The target is a bacterial CBS domain-containing protein.

Target sequence: MEEAMSIESILRQKGTDVTTIGPEANIKSAAGWLRAKNIGALVVTRGDTVLGLVSEREIVDAFSRYGEAAGSMRVKEIMPHGLTTVSPDESVTRVMRLMTHHRVRHLPVLRGGKLAGIVSIGDVVKYRLEELELETNVLRDAYSVSR

Starting minibinder sequence: SARYAGLSPRERRRAEALDFQRRALQVAAEFGRAADDPEDILDFVFDTLRDAVKDQFGDAVELDDGNAVSVPDGSGKSLRLSRDTVRRVMRAAQ

A model of the two together, with the target as the first chain:
């Protein structure tokens, strides 16, 4: 019941696989992985430590500012400062607020300091559509039985 | 199913499409209430909702260069979700 409103439910549904990249990798490699995996963001790690996240937005911004020179820049040079993460028991509503407040489309999910997954705005939208459908179905089923 | 008992296949389909549209707009409103500036996330929210409509309704059609999606309701009419409607809902929810 509580999991219907938490990130844990989203991770269970979408899976916990996350594509990672090192901070010393260049932006060209980061862009290549985003294209190859058809994903919008990579989690930046050094060993088991999550350092941040780099998305298509940061790469586009880098090319806008530095032109072709951006291709040889390193992920650590363009990734956002400050790491915003969530735990699996965070509510979907809180995640919506974090995404909009920090203007991020993805958040790394940590459990006990370890990377547990990633959640995107798309994941949140899909989950809420399904959750609202379930609420409607429960009300309609109860109405049908009582009649 | 029992949820739509007494409805023809056409009526049931229309009811399902309307229900999906209501839920999509509710999700848009929730993001609107959460956002400082809905324009920052509008494209991603709308694109995701449009794709969700297409996943739910196999005969959904993209219109206006992807800025709207239409679901035929079987009566010569269609149910439509547009980027402009999503924008207005998100702003109104603030």
């Amino acid at each position: 019941m509580e999991e219907a409103m938490s990130i844990e439910s989203i991770l269970r549904q979408k899976g916990t696989d996350v594509t990672t990249i090192g901070p010393e990798a260049n932006i060209k490699s980061a862009a290549g992985w985003l294209r190859a995996k058809n994903i919008g963001a990579l989690v930046v790690t050094r060993g088991d430590t999550v350092l941040g996240l780099v998305s298509e937005r940061e790469i586009v911004d880098a090319f806008s500012r530095y032109g072709e020179a951006a291709g040889s820049m390193r992920v650590k040079e363009i990734m956002p400062h400050g790491l915003t993460t969530v735990s699996p028991d965070e509510s979907v509503t809180r995640v919506m607020r974090l995404m909009t407040h920090h203007r991020v489309r993805h958040l790394p999910v940590l459990r006990g300091g370890k990377l547990a997954g990633i959640v995107s705005i798309g994941d949140v939208v899909k989950y809420r559509l399904e959750e609202l459908e379930l609420e409607t179905n429960v009300l309609r089923d109860a109405y049908s039985v009582s009649r | 199913s029992a949820r739509y008992a007494g409805l023809s296949p056409r009526e049931r389909r229309r009811a399902e499409a309307l229900d999906f549209q209501r839920r999509a707009l509710q999700v848009a409103a929730e993001f609107g209430r959460a956002a400082d500036d809905p324009e920052d996330i509008l494209d991603f929210v709308f694109d995701t909702l449009r794709d969700a409509v297409k996943d739910q309704f196999g005969d959904a059609v993209e219109l206006d260069d992807g800025n709207a999606v239409s679901v035929p309701d079987g009566s010569g009419k269609s149910l439509r979700l547009s980027r402009d409607t999503v924008r207005r809902v998100m702003r109104a929810a603030q």

Every structure and every effect on binding described here is a computational prediction, not a measurement.

The first mutant, Arg23His/Phe31Val, is predicted to bind the target more loosely than the starting binder, our working design. On the binder's first helix, Arg23 hydrogen-bonds to the backbone of target Leu129. Histidine gives that up and bonds to target Glu133 and Thr136 instead. Further along, Phe31 lies against target Met96, Ile121, Val124 and Val125, whereas valine reaches only Met96. Either edit could be responsible, and neither is kept.

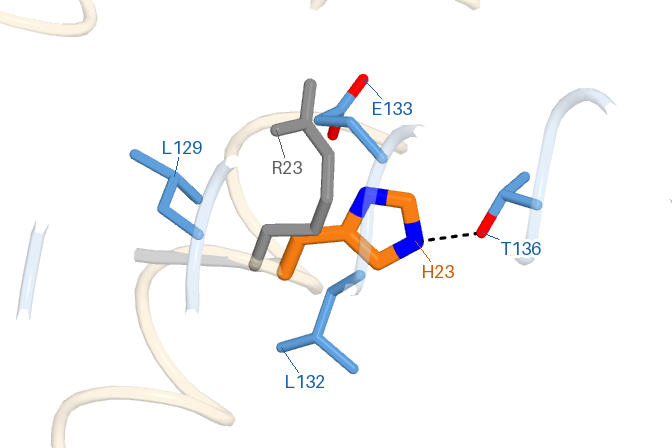
Arg23His, with the old side chain in gray, the new one in orange, and target Leu129, Leu132, Glu133 and Thr136 in blue. Throughout, dashed lines are the polar contacts of just the one model drawn; the discussion ignores those that don't recur across predictions.

Next is Arg23Leu, and the verdict is a predicted loss. Leucine rests against target Leu132 and Glu133 just as arginine does, but its hydrocarbon side chain cannot donate a hydrogen bond to the Leu129 backbone. This suggests that arginine's polar tip contributes something that packing alone does not replace.

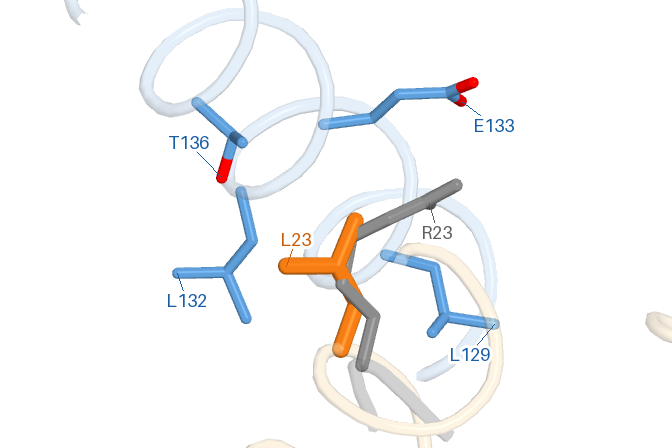
Arg23Leu beside target Leu129, Leu132, Glu133 and Thr136.

When Arg23Ala/Asp40Asn is modeled, the complex is destabilized. Ala23 touches target Arg128 and Leu129 but lacks the backbone hydrogen bond. On the second helix, Asn40 replaces a salt bridge to target Arg103 with a backbone hydrogen bond. The whole binder also shifts, so the cause is hard to assign, although every replacement for Arg23 has lost the same bond to target Leu129.

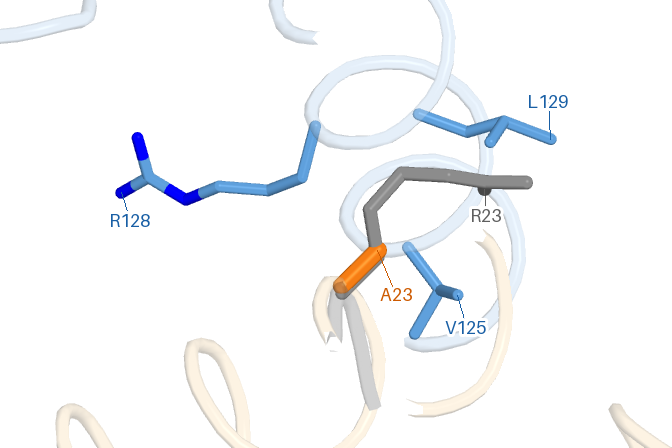
Arg23Ala near target Val125, Arg128 and Leu129, with the old binder laid onto the new pose.

With Phe31Ile, the binder is expected to hold the target more loosely. Like valine before it, isoleucine keeps target Met96 and loses Ile121, Val124 and Val125. The binder's Glu30 also slips off Met96. Being hydrophobic is apparently not enough here: the patch seems to need the reach and breadth of the phenylalanine ring.

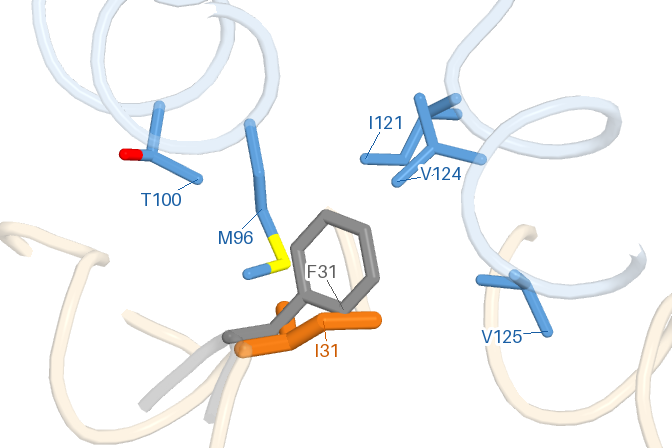
Phe31Ile among target Met96, Thr100, Ile121, Val124 and Val125.

For Gln26Phe/Asp36Asn, the computed verdict is neutral. Phe26, on the first helix, leans on target Leu132 as glutamine does. In the loop between the helices, Asp36 only grazes target His101, and Asn36 has no lasting contact. The binder's Ala34 and Ala35 lose some of their hold on target Met96 and Thr100, with no evident net cost. The working design is unchanged.

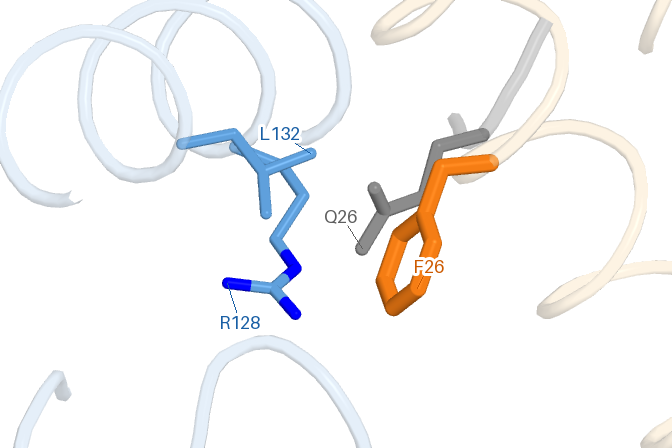
Gln26Phe next to target Arg128 and Leu132.

Modeling Glu30Leu leaves the complex strongly destabilized. From the first helix, Glu30 lies against target Met96 and forms a salt bridge with Arg128. The mutant cannot be placed reliably on the target, so there are no new contacts to interpret. A likely explanation is that the charge pair, which leucine cannot make, helps anchor the helix.

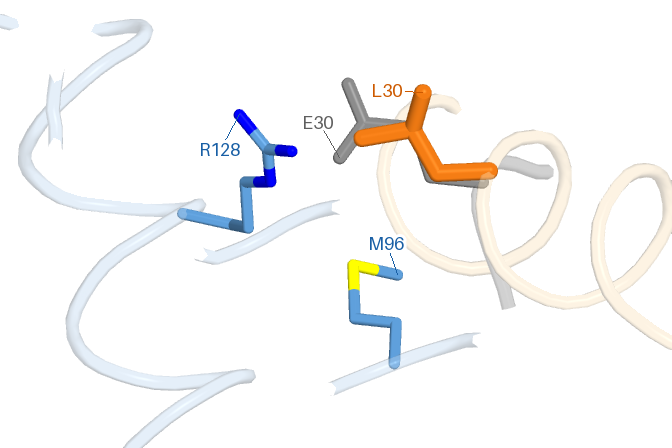
Glu30Leu with target Met96 and Arg128.

Val27Met gives looser predicted binding. Val27, on the first helix, nestles against target Val125, Arg128 and Leu129. Methionine keeps these and adds Leu132, but the binder shifts, and its Ala34 and Ala35 lose contacts with target Met96 and Thr100. The longer side chain may be gaining local contact at the expense of the overall fit.

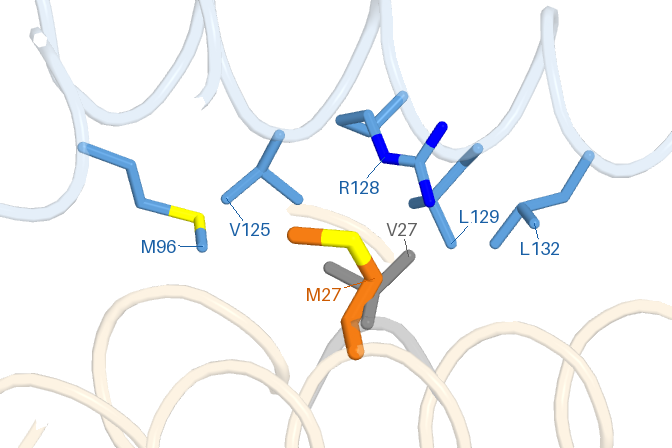
Val27Met among target Met96, Val125, Arg128, Leu129 and Leu132.

The verdict on Leu49Trp is a large predicted loss. Leu49, on the second helix, meets target Val125 and Leu129, while tryptophan meets only Leu129. The binder's Val27 also loses Val125, and its Asp40 stops packing against target Arg103. The indole ring is probably too bulky for this spot and disturbs the packing around it.

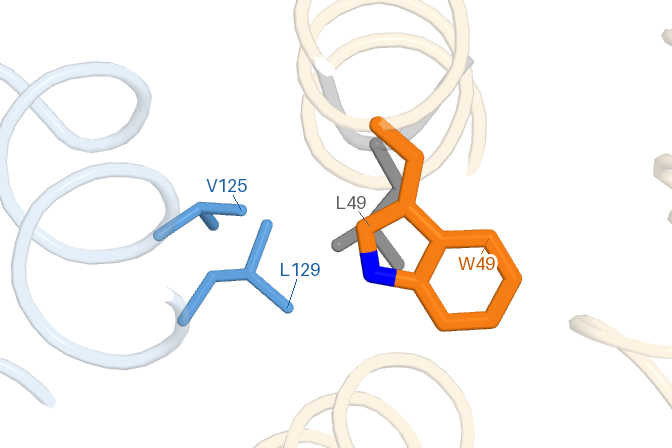
Leu49Trp beside target Val125 and Leu129.

When Asp19Trp/Val27Trp is modeled, the complex is severely destabilized. Both positions are on the first helix, where Asp19 forms a salt bridge with target Arg140 and Val27 fits against target Val125, Arg128 and Leu129. The mutant has no trustworthy bound arrangement. Crowding at position 27 would agree with the methionine result, but the missing charge could matter too.

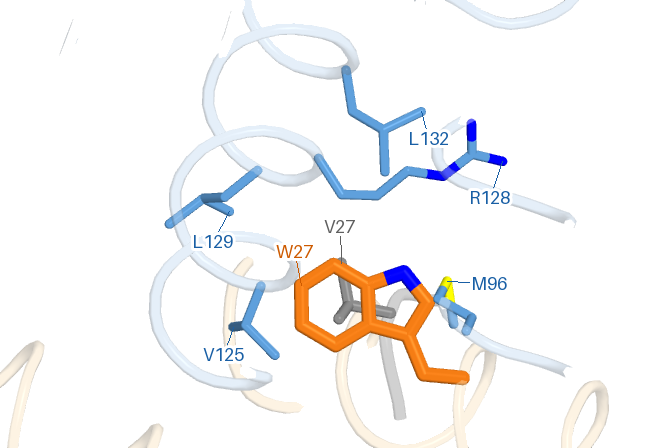
Val27Trp with target Met96, Val125, Arg128, Leu129 and Leu132.

The Thr48Val mutant is predicted to bind much like the working design. Thr48, on the second helix, touches target Val125, and valine touches both Val125 and Gly122. The two side chains have nearly the same shape, so the threonine hydroxyl seems to matter little. The edit is not carried forward.

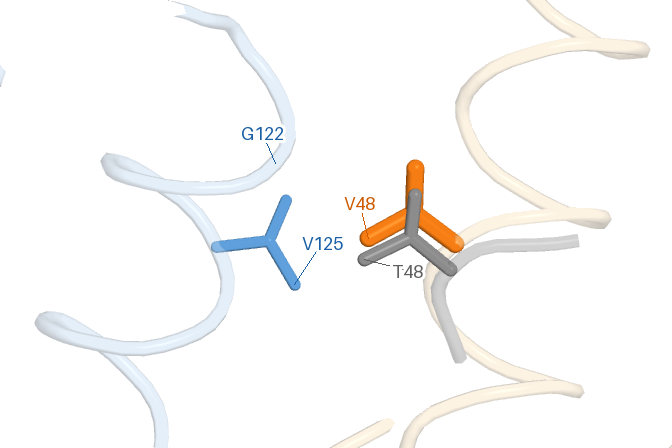
Thr48Val next to target Gly122 and Val125.

Tyr4Pro also draws a neutral computed verdict. In the binder's N-terminal loop, Tyr4 lies against target Arg140 and hydrogen-bonds to it, while proline makes no persistent contact. Those interactions appear dispensable, a reminder that a visible hydrogen bond need not contribute much. The working design keeps its tyrosine.

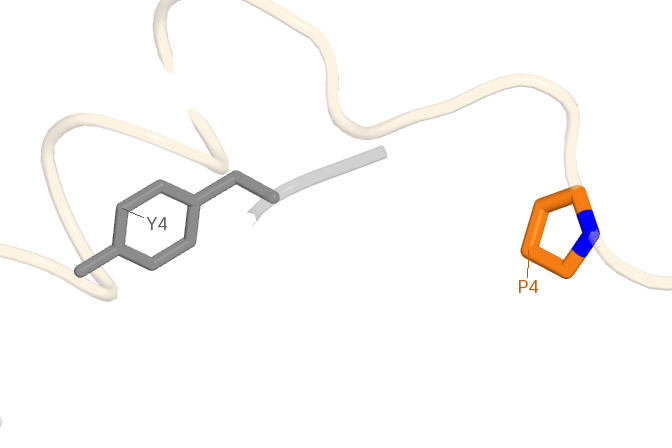
Tyr4Pro, with the old binder laid onto the new pose and no target residue near enough to draw.

With Asp19Ile, the modeled complex is destabilized. The salt bridge to target Arg140 gives way to a glancing contact, and the binder's Arg23 loses its hydrogen bond to the backbone of target Leu129. Although Tyr4 and Asp19 both engage Arg140, the charged partner looks like the more important one.

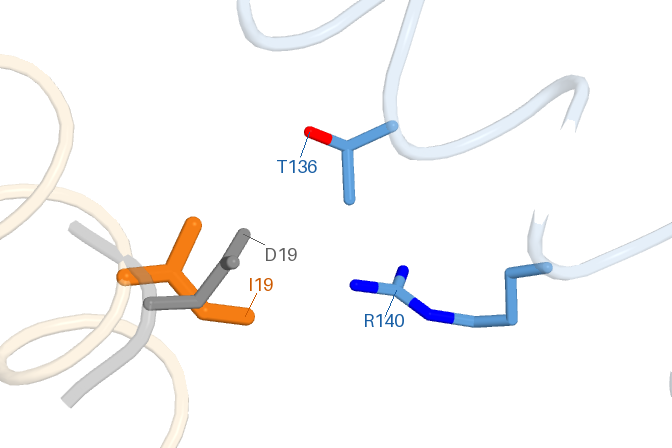
Asp19Ile near target Thr136 and Arg140.

Ile41Thr is predicted to make the binder hold the target more tightly. On the second helix, Ile41 touches target Thr100 and Ile121, and threonine keeps only Thr100. A smaller, more polar residue might let the helix settle more comfortably, but the contacts do not explain the gain. This mutant becomes the working design.

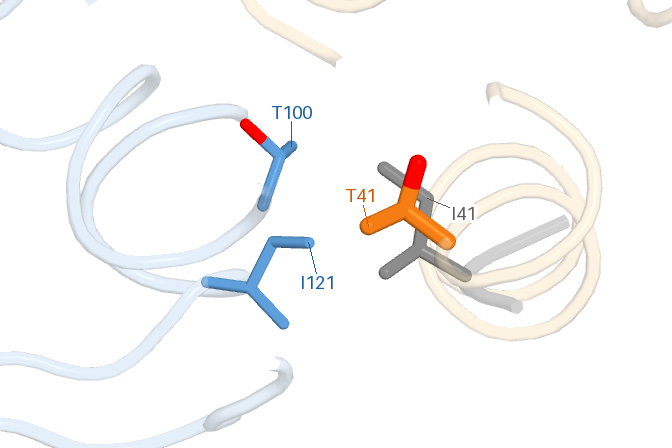
Ile41Thr beside target Thr100 and Ile121.

For Asp40Pro, the predicted verdict is neutral. Proline still rests against target Arg103 but cannot form the salt bridge, and a hydrogen bond that the current working design makes from Asp36 to target His101 also disappears. Proline is often comfortable near the start of a helix, which may help explain the tolerance. The working design stays as it is.

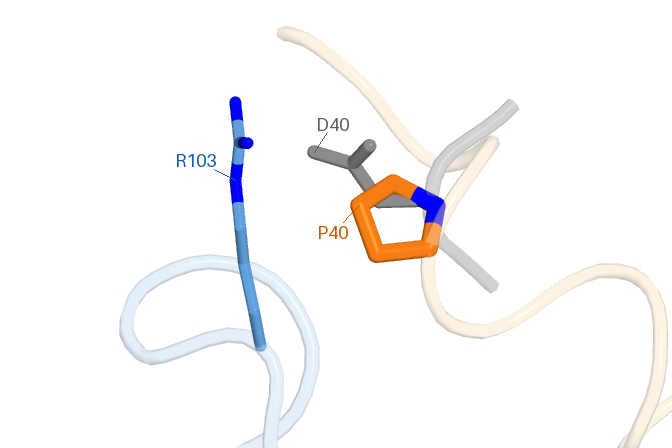
Asp40Pro next to target Arg103.

When Ala35Lys is modeled, the complex is destabilized. Ala35 sits in the connecting loop against target Thr100, whereas lysine finds no stable partner. Binder Ala34 trades packing on target Met96 for Thr100, and the links from binder Asp36 and Asp40 to target His101 and Arg103 weaken. A long, positive side chain may be a poor match for a surface that already carries Arg97 and Arg103.

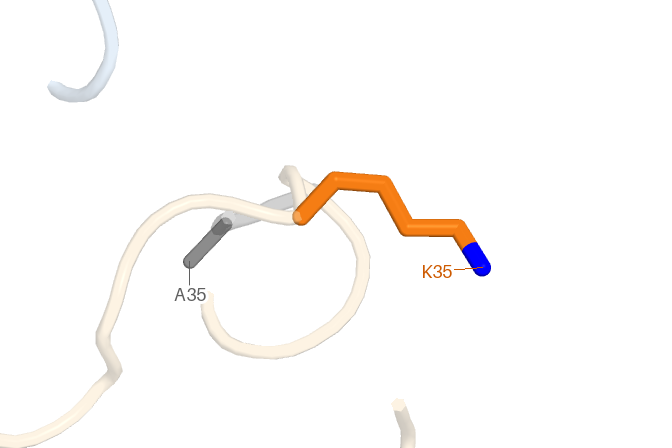
Ala35Lys, with the old binder laid onto the new pose and no target residue close enough to show.

Ala34Asp/Ala35Ser is expected to bind more loosely. At the end of the first helix, Asp34 gains a salt bridge to target Arg97 but loses alanine's contact with Met96 and its backbone hydrogen bond to Thr100. Ser35 lets go of Thr100, and binder Asp36 loses its bond to target His101. The new charge pair apparently does not cover these losses, though the two edits cannot be separated.

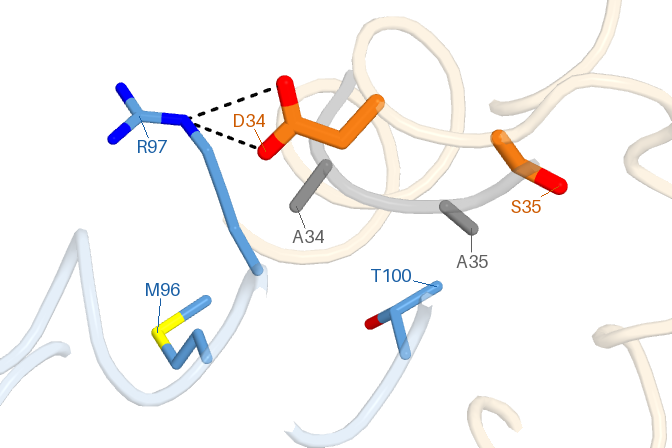
Ala34Asp/Ala35Ser with target Met96, Arg97 and Thr100.

The verdict on Ala34Gln/Asp40Pro is a predicted gain. Gln34 gives up the backbone bond to target Thr100, but lies along Met96, Arg97 and Thr100 and hydrogen-bonds to Arg97. Pro40 again touches target Arg103 without a salt bridge. Since Asp40Pro alone is neutral on the same working design, glutamine probably drives the gain, perhaps by adding a polar bond while preserving packing. Both edits join Ile41Thr in the working design.

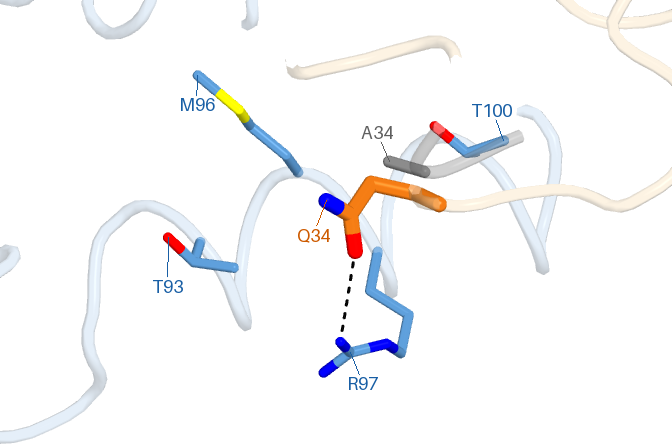
Ala34Gln among target Thr93, Met96, Arg97 and Thr100.

With Phe44Met, predicted binding is tighter. Phe44, on the second helix, contacts target Arg105 and Ile121. Methionine keeps both and also reaches Met99 and Val104, while binder Thr48 picks up target Ile121. A flexible chain can plausibly follow this junction of helices and loop better than a rigid ring can. The edit is kept.

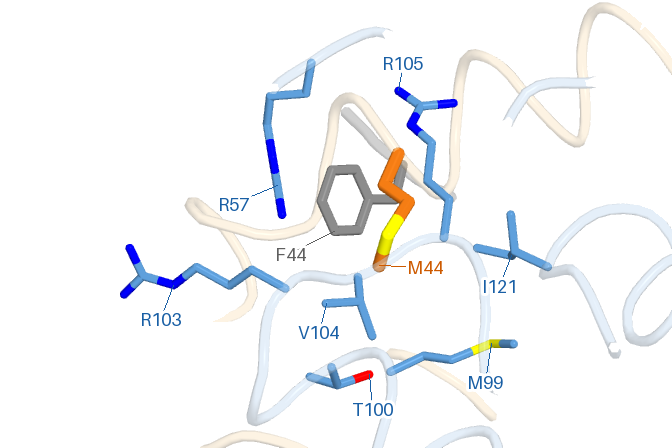
Phe44Met with target residues including Met99, Val104, Arg105 and Ile121.

The best design overall carries Ala34Gln/Asp40Pro/Ile41Thr/Phe44Met. It is predicted to bind far better than the start, and its interface is modeled with confidence.

Final sequence: SARYAGLSPRERRRAEALDFQRRALQVAAEFGRQADDPEPTLDMVFDTLRDAVKDQFGDAVELDDGNAVSVPDGSGKSLRLSRDTVRRVMRAAQ

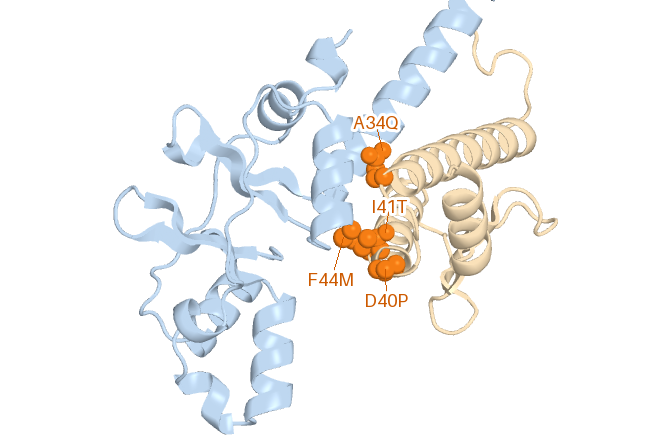
The whole final complex, with the target in pale blue, the binder in pale orange, and side chains that differ from the start as orange spheres.

For this target, the predictions favor a closely fitted hydrophobic center covering its Met96, Ile121, Val125 and Leu129. On the binder, that means a broad phenylalanine at 31, a compact valine at 27, leucine at 49, and a flexible methionine at 44 reaching toward target Met99 and Val104. At binder position 41, threonine is preferred to isoleucine.

Around that center, the predictions favor specific polar partners: binder Glu30 for target Arg128, binder Asp19 for target Arg140, and binder Arg23 for the backbone of target Leu129. Glutamine at 34, tested alongside Pro40, appears to suit target Arg97, and alanine is the safest choice tried at 35. Binder positions 4, 26, 36, 40 and 48 each tolerate at least one replacement. The changes to avoid are extra bulk at 27 or 49, a short branched side chain at 31, lysine at 35, and the loss of the charged side chains at 19, 23 and especially 30.